# Antibody mutations at the surface of a Micromonospora AP2 domain-containing protein

The target was an AP2 domain-containing protein from Micromonospora, possibly a single domain of it. The site comprised a strand running from R-S-K into L-H-P, neighbouring strands and loops, and one face of a helix.

Target sequence: MRIERHWWNGDRSLRGRRDVYIRTDGQRWEVEAQTGGIAGRSKLHPCPGRASAEILADAWRGGRPEWREVVA

Starting antibody Fv: VH: EVQLVESGGGLVQPGGSLRLSCAASGFTIEDYYIHWVRQAPGKGLEWVAYIDTEIGLISYADSVKGRFTISADTSKNTAYLQMNSLRAEDTAVYYCARSIAERVGGKIRYTLSSMAYWGQGTLVTVSS VL: DIQMTQSPSSLSASVGDRVTITCRASQSISDYLAWYQQKPGKAPKLLIYSADNLQSGVPSRFSGSRSGTDFTLTISSLQPEDFATYYCQQGSSSPFTFGQGTKVEIK

The two are predicted to dock like this:
């Protein structure tokens, strides 16, 4: 599944880094909540569609402005 | 050793309330999804609710929405199911269950929906 | 809600038989499907997750497969301890619905 959207909290520490991804293959949608970078741990939340994935990704970020979107 | 122990079941009249507890040991509930699943006597499994305590995600089956409340106390490593306005059709054994964790390419992934560990269940009987 | 249609609802088999249980989802669930075994008076036990991954400690005679929205649990050579009820469960979206179960009985 491809990355549709990606944010991170700007924390460069190994344990403080948080990333949120929206992933899709066009029909399935997932939110990945990652702790500790790509080598850390993650939670996977299937979503029924894009709108649900966007809402969940925002909730995971807690609406906090310090999160940065990674633009492709 | 991973363990989940349910308690709080019993006999209650229709319209009554009960609070179930799911005491967890051998893991930290913040890292996993915790589910409640019930089984009426002689019937199949019915998913009831889940909670993710890290960001406060909660979802309920339509059959219990508005009557049941899932919660957790992370300091006690315990999840709860508050059941209000109980009906005869809520009679069941109630299980709590923990999501799976798997290692993929050196990363640990916690998947919401597959339930690797289950408690022994607690019986709730709703009858006049 | 995603409906999970499990078949057969029961079957009779002998020790050593190859047993196949099927589960159909009412819409795409990708590979988000689990299989559970339940014996009377006991909690369910996870056998297969993500359609075809064997859970740790589960004997290799159990296997899972997927074809589109059709999922299959196979027991290659039925053992005495395998007489139980089996459930599929979709994990794609809440509510995480179960199939109605398949009771495997001794013939």
């Amino acid at each position: 599944m491809r990355i549709e959207r990606h944010w991170w909290n700007g924390d460069r520490s190994l344990r403080g880094r948080r990333d949120v991804y929206i992933r899709t293959d066009g029909q399935r949608w997932e939110v990945e909540a990652q702790t500790g970078g790509i080598a850390g741990r993650s939670k996977l939340h299937p979503c029924p569609g894009r709108a649900s994935a966007e809402i969940l990704a925002d909730a995971w970020r807690g609406g906090r402005p310090e999160w940065r979107e990674v633009v492709a | 050793e991973v363990q989940l122990v349910e308690s709080g079941g019993g006999l209650v009249q229709p319209g009554g309330s009960l609070r179930l507890s799911c005491a967890a040991s051998g893991f930290t509930i913040e890292d996993y999804y915790i589910h409640w699943v019930r089984q009426a006597p002689g019937k199949g499994l019915e998913w009831v609710a889940y909670i993710d305590t890290e960001i406060g995600l909660i979802s309920y089956a339509d059959s219990v929405k508005g009557r049941f409340t899932i919660s957790a106390d992370t300091s006690k490593n315990t999840a709860y199911l508050q059941m209000n306005s109980l009906r005869a059709e809520d009679t069941a054994v109630y299980y709590c269950a923990r999501s799976i964790a798997e290692r993929v390419g050196g990363k640990i992934r916690y998947t919401l929906s597959s339930m690797a560990y289950w408690g022994q269940g607690t019986l709730v009987t709703v009858s006049s | 809600d995603i409906q999970m249609t499990q078949s057969p609802s029961s079957l009779s088999a002998s020790v050593g038989d190859r047993v196949t249980i099927t589960c159909r989802a009412s819409q795409s669930i990708s590979d988000y499907l689990a299989w559970y075994q339940q014996k009377p008076g006991k909690a369910p036990k996870l056998l297969i997750y993500s359609a075809d991954n064997l859970q740790s400690g589960v004997p290799s005679r159990f296997s899972g497969s997927r074809s589109g929205t059709d999922f299959t649990l196979t027991i290659s050579s039925l053992q005495p301890e395998d007489f139980a009820t089996y459930y599929c469960q979709q994990g794609s979206s809440s509510p995480f619905t179960f199939g109605q179960g398949t009771k495997v009985e001794i013939k």

All structures and binding effects described here are computed predictions, however plausible, and none was measured. Heavy- and light-chain residues are prefixed H: and L:, target residues are unprefixed, and numbering is sequential along each chain.

In the starting model, CDR-H3 paired backbone to backbone with S42 and L44. Acidic heavy-chain residues met R41 and K43, CDR-H2 rested on the helix at L56 and W60, and CDR-L1 reached R28, E30 and P46. Each step was compared with the parent sequence, the best design up to that point.

## 1. H:E54→L

H:E54→L was predicted to be harmful. The CDR-H2 glutamate had formed salt bridges with R41 and K43 while lying against W60. The variant could not be placed reliably, but leucine cannot pair with either charge, which probably explained the loss.

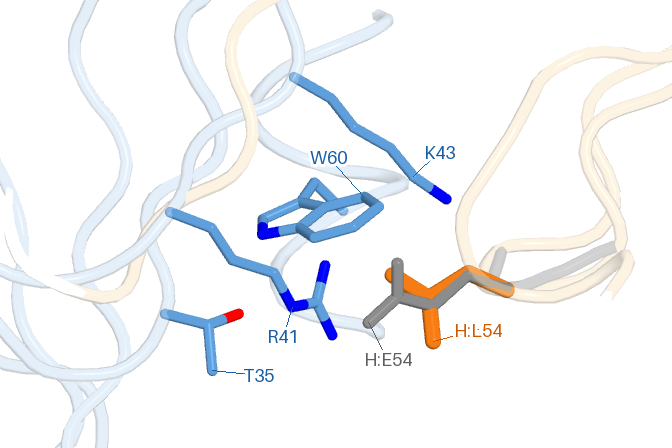
H:E54→L laid onto the parent pose beside R41, K43 and W60, with the old side chain gray, the new one orange and target residues blue. Dashes in these pictures mark polar contacts in a single prediction; the text goes by what most predictions agree on, which may be fewer bonds.

## 2. H:Y32→K and L:Y32→M

The calculation disfavored H:Y32→K with L:Y32→M and left the binding mode uncertain. The heavy-chain tyrosine had only grazed K43, whereas the light-chain one had hydrogen-bonded to E30 and packed against P46. Either a positive charge near K43 or the loss of the light-chain ring and hydroxyl could have been responsible.

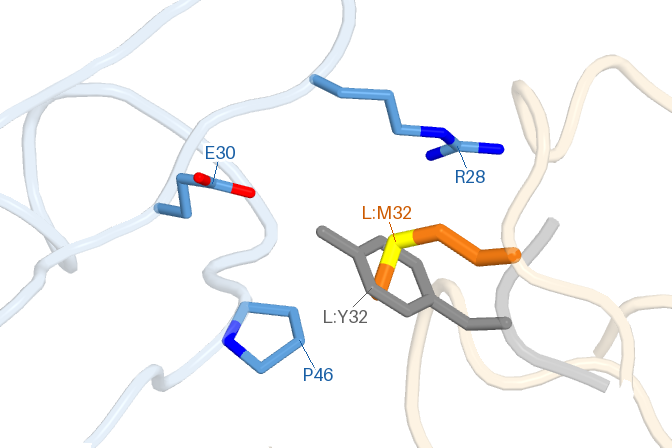
L:Y32→M beside R28, E30 and P46.

## 3. H:E54→Q

H:E54→Q was also predicted to be harmful. Glutamine retains the size of glutamate and can hydrogen-bond, but cannot form its salt bridges with R41 and K43. Although no dependable pose emerged, this step and the first together suggested that the negative charge itself mattered.

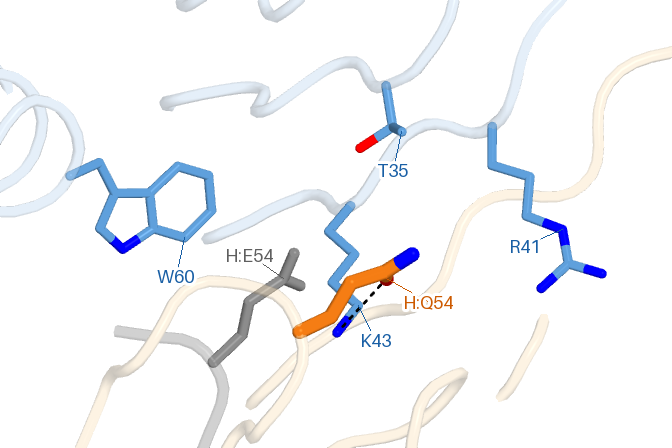
H:E54→Q beside R41, K43 and W60.

## 4. H:G106→L and L:G91→D

Combining H:G106→L with L:G91→D was disfavored by the calculation. The glycines, in CDR-H3 and CDR-L3, had made only marginal contact with A39 and P46, respectively. Those contacts did not explain the result, and the variant's pose was unresolved. Added side chains may have crowded or constrained the loops.

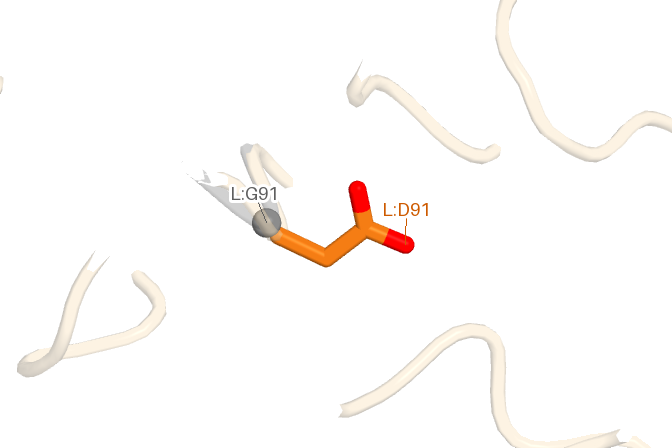
L:G91→D laid onto the parent pose, with no target residue close enough to be drawn.

## 5. H:D31→W and H:I55→P

The pair H:D31→W and H:I55→P was predicted to be harmful. The aspartate had formed a salt bridge with R41, and the isoleucine had packed against W60. Tryptophan removed the charge and proline may have distorted CDR-H2, but neither effect was isolated and no trustworthy complex was obtained.

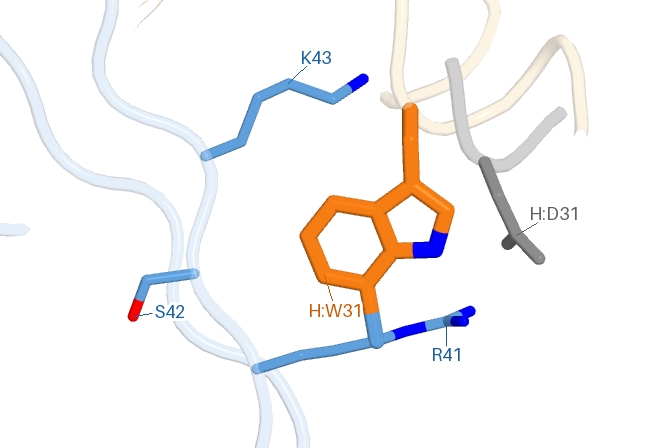
H:D31→W beside R41, S42 and K43.

## 6. H:L112→P and L:G91→D

The calculation disfavored H:L112→P with L:G91→D, again without a settled pose. H:L112 had shared a backbone hydrogen bond with L44, and proline, lacking an amide hydrogen, could have interrupted this strand pairing. However, L:G91→D, at the fringe of P46, had also been part of step 4 and might have contributed to both losses.

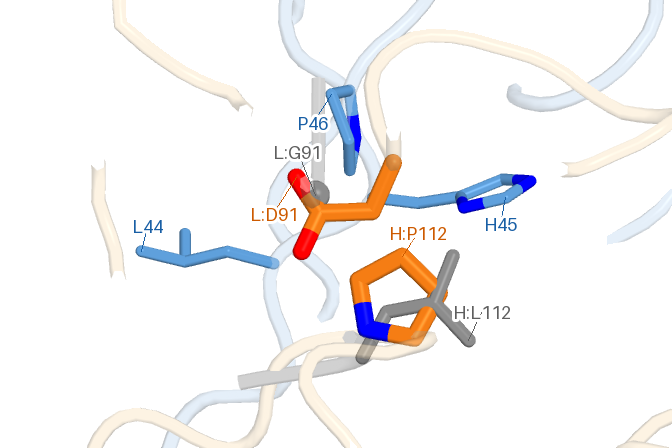
H:L112→P and L:G91→D with L44, H45 and P46.

## 7. H:K107→R and H:I108→T

Together, H:K107→R and H:I108→T were predicted to be harmless, but offered no gain and were not kept. The lysine had paired with E32 and lain against G40, while the isoleucine had bonded to S42 through its backbone. Arginine preserves the charge and threonine the branched shape, which may explain the tolerance, although the new contacts could not be established.

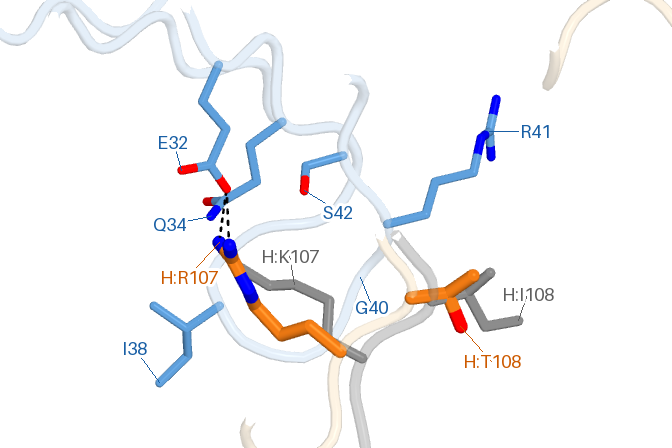
H:K107→R and H:I108→T near E32, G40 and S42.

## 8. H:Y33→R and H:I108→G

H:Y33→R with H:I108→G was predicted to be harmful. The CDR-H1 tyrosine had packed against K43 and H45 and hydrogen-bonded to the latter. Arginine might have been repelled by K43, and glycine might have loosened the segment paired with S42. The pose was too uncertain to distinguish these explanations.

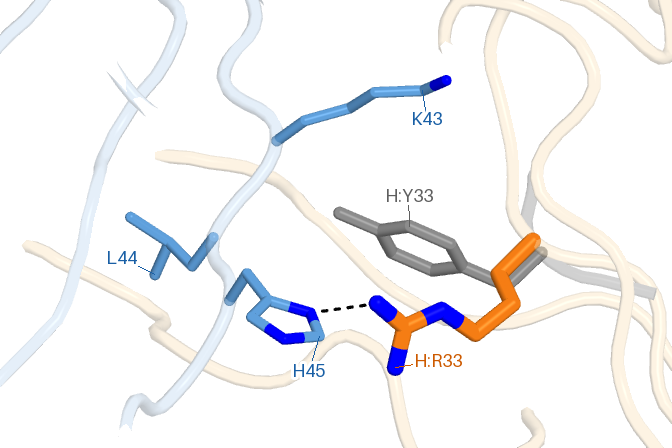
H:Y33→R beside K43, L44 and H45.

## 9. H:E30→T and H:Y33→F

The calculation was indifferent to H:E30→T with H:Y33→F, so the parent sequence remained. Threonine kept the backbone hydrogen bond to K43. Phenylalanine still packed against K43 and H45 but lost the hydrogen bond to H45, suggesting that the ring mattered more than its hydroxyl.

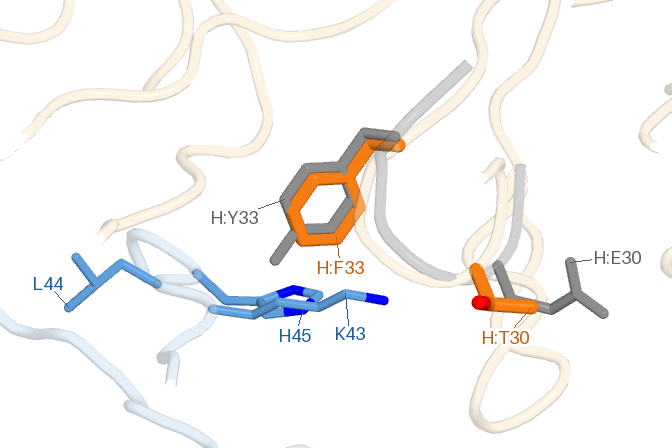
H:E30→T and H:Y33→F with K43, L44 and H45.

## 10. H:K107→Y

H:K107→Y was predicted to be harmless, though it was not adopted. A hydrogen bond replaced the salt bridge with E32, and packing spread from G40 to the whole stretch from I38 to S42. H:R109 took over the salt bridge, which may have helped offset the missing lysine.

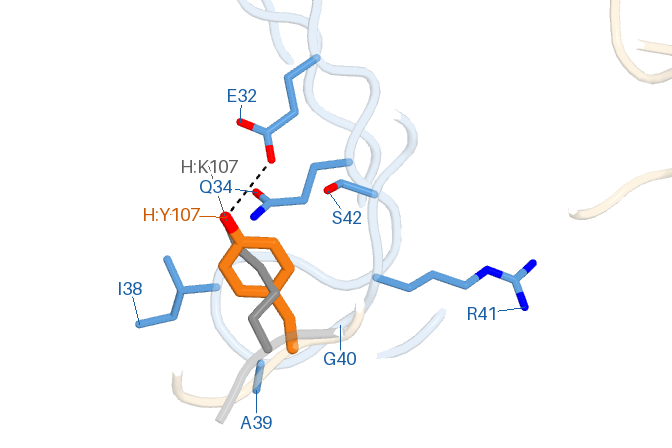
H:K107→Y beside E32 and the stretch from I38 to S42.

## 11. H:E30→Y and H:Y110→V

H:E30→Y with H:Y110→V was strongly favored by the calculation, and the variant became the parent sequence. Both positions kept their contacts: H:Y30 made the backbone hydrogen bond to K43, and H:V110 packed against R41 and K43 while pairing with the backbones of S42 and L44. Elsewhere, H:K107 gained a hydrogen bond to Q34 and H:I108 settled against R41, while H:Y33 ceased packing against H45. Valine is small and suits extended strands, so it may have let CDR-H3 fit more closely, but neither mutation was tested alone.

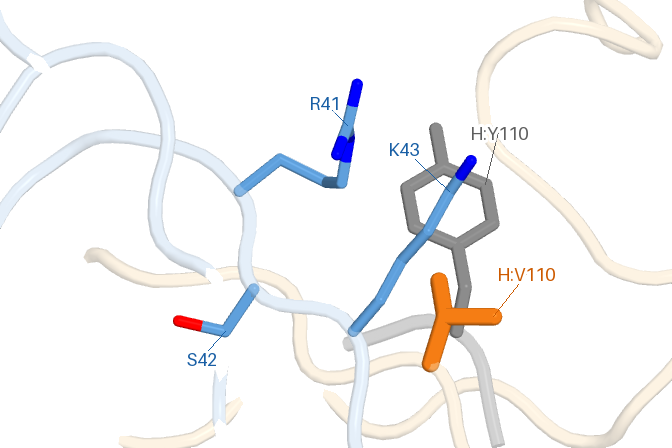
H:Y110→V beside R41, S42 and K43.

## 12. L:S30→Y

L:S30→Y was predicted to be helpful and was carried forward. In the parent sequence, this CDR-L1 serine had only packed against R28. Tyrosine packed against both Q27 and R28 and hydrogen-bonded to the Q27 backbone. Its longer reach and broad ring probably suited this loop.

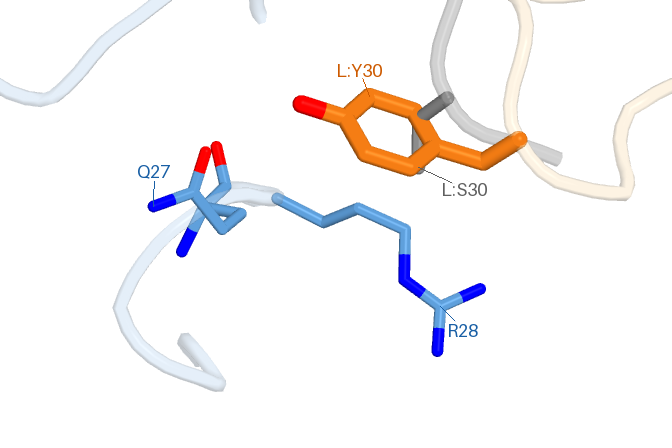
L:S30→Y beside Q27 and R28.

## 13. H:Y30→T and H:D31→E

The calculation disfavored H:Y30→T with H:D31→E. Threonine retained the backbone bond to K43, and glutamate kept the packing and salt bridge with R41 while adding a backbone hydrogen bond. H:K107 gained a bond to S42 and escaped the like charge of R23, but H:E54 lost its salt bridge with R41 and H:I55 left A59. The longer acid may have competed with H:E54, although removing the tyrosine could also have been costly.

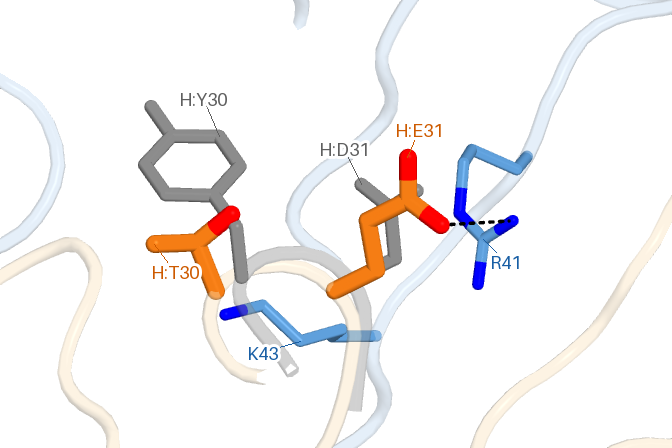
H:Y30→T and H:D31→E with R41 and K43.

## 14. L:S92→T

L:S92→T was predicted to be harmless and no better, leaving the parent sequence unchanged. Both residues merely brushed P46, so the added methyl group had little to engage. H:K107 no longer lay close to R23, without evident benefit.

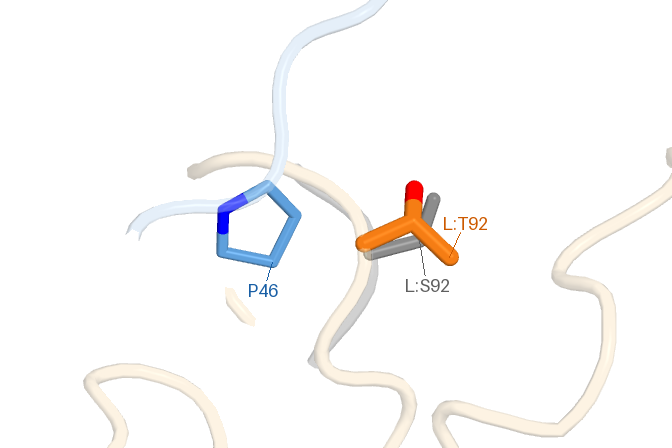
L:S92→T beside P46.

## 15. H:Y30→D and H:D52→F

Introducing H:Y30→D and H:D52→F was predicted to be harmful, and the pose shifted. Position H:30 lost its bond to K43 and made no stable contact. Phenylalanine packed against H45 as well as W60, but gave up the salt bridge with K43. H:D31 switched from R41 to K43, H:Y33 moved from K43 to H45, and H:Y50 lost its hydrogen bond to H45. Disruption of the acidic cluster was a plausible cause, though the two mutations were not separated.

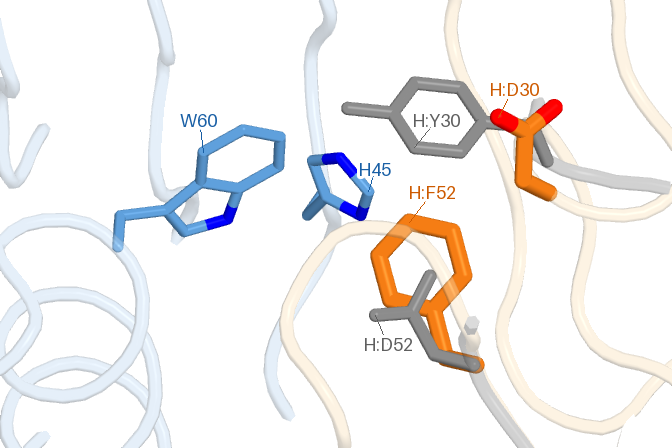
H:Y30→D and H:D52→F near H45 and W60, with the old binder laid onto the new pose.

## 16. H:I55→F

H:I55→F was strongly disfavored by the calculation. Isoleucine had rested on A59 and W60, whereas phenylalanine left A59 and contacted A33, K43 and W60. H:D52 and H:E54 both lost their packing against W60, and H:I108 lost its packing against R41. New contacts of H:D52 with K43 and H:K107 with G40 evidently did not compensate. The ring was probably too bulky for the space between helix and strands.

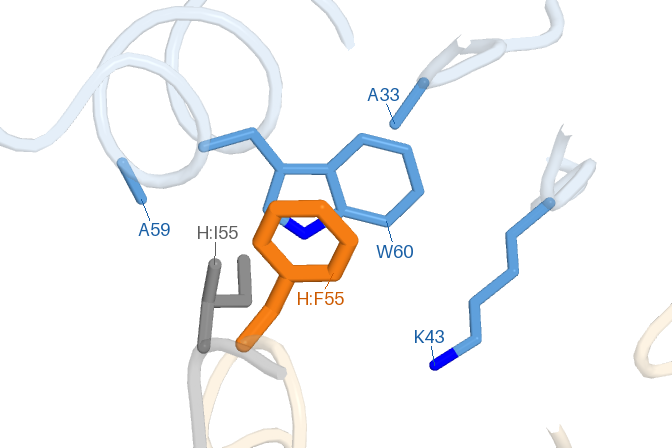
H:I55→F among A33, K43, A59 and W60.

## The resulting design and the preferences of the site

The best design was that of step 12, carrying H:E30→Y, H:Y110→V and L:S30→Y. It was predicted to be far better than the starting antibody, and its interface was modelled with confidence.

Final sequence: VH: EVQLVESGGGLVQPGGSLRLSCAASGFTIYDYYIHWVRQAPGKGLEWVAYIDTEIGLISYADSVKGRFTISADTSKNTAYLQMNSLRAEDTAVYYCARSIAERVGGKIRVTLSSMAYWGQGTLVTVSS VL: DIQMTQSPSSLSASVGDRVTITCRASQSIYDYLAWYQQKPGKAPKLLIYSADNLQSGVPSRFSGSRSGTDFTLTISSLQPEDFATYYCQQGSSSPFTFGQGTKVEIK

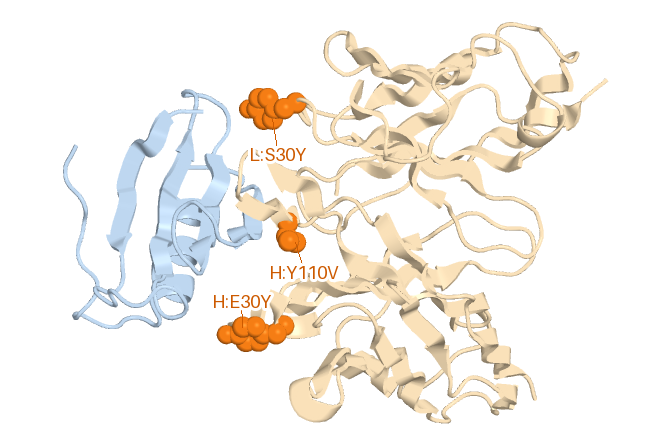
The final complex, with the target pale blue, the binder pale orange and the side chains that differ from the start as orange spheres.

The predictions favored an acidic cluster of H:D31, H:D52 and H:E54 around R41 and K43, with the clearest evidence for the charge at H:54. They also favored an extended CDR-H3 paired with the backbones of G40, S42 and L44 through H:I108, H:V110 and H:L112. Valine at H:110 and tyrosine at H:30 were supported only as a pair. The helix was best served by the compact, branched H:I55, while the Q27–R28 loop preferred tyrosine to serine at L:30. Aromatic residues remained at H:33, against K43, and at L:32, against R28, E30 and P46. Positions H:107 and L:92 tolerated the substitutions tried.

The calculation argued most directly against neutralizing H:E54 or placing a bulky ring at H:55. Less certainly, because these came in pairs, it discouraged positive charges near K43, prolines at H:55 or H:112, altering H:D31 or H:D52, and replacing the glycines at H:106 and L:91.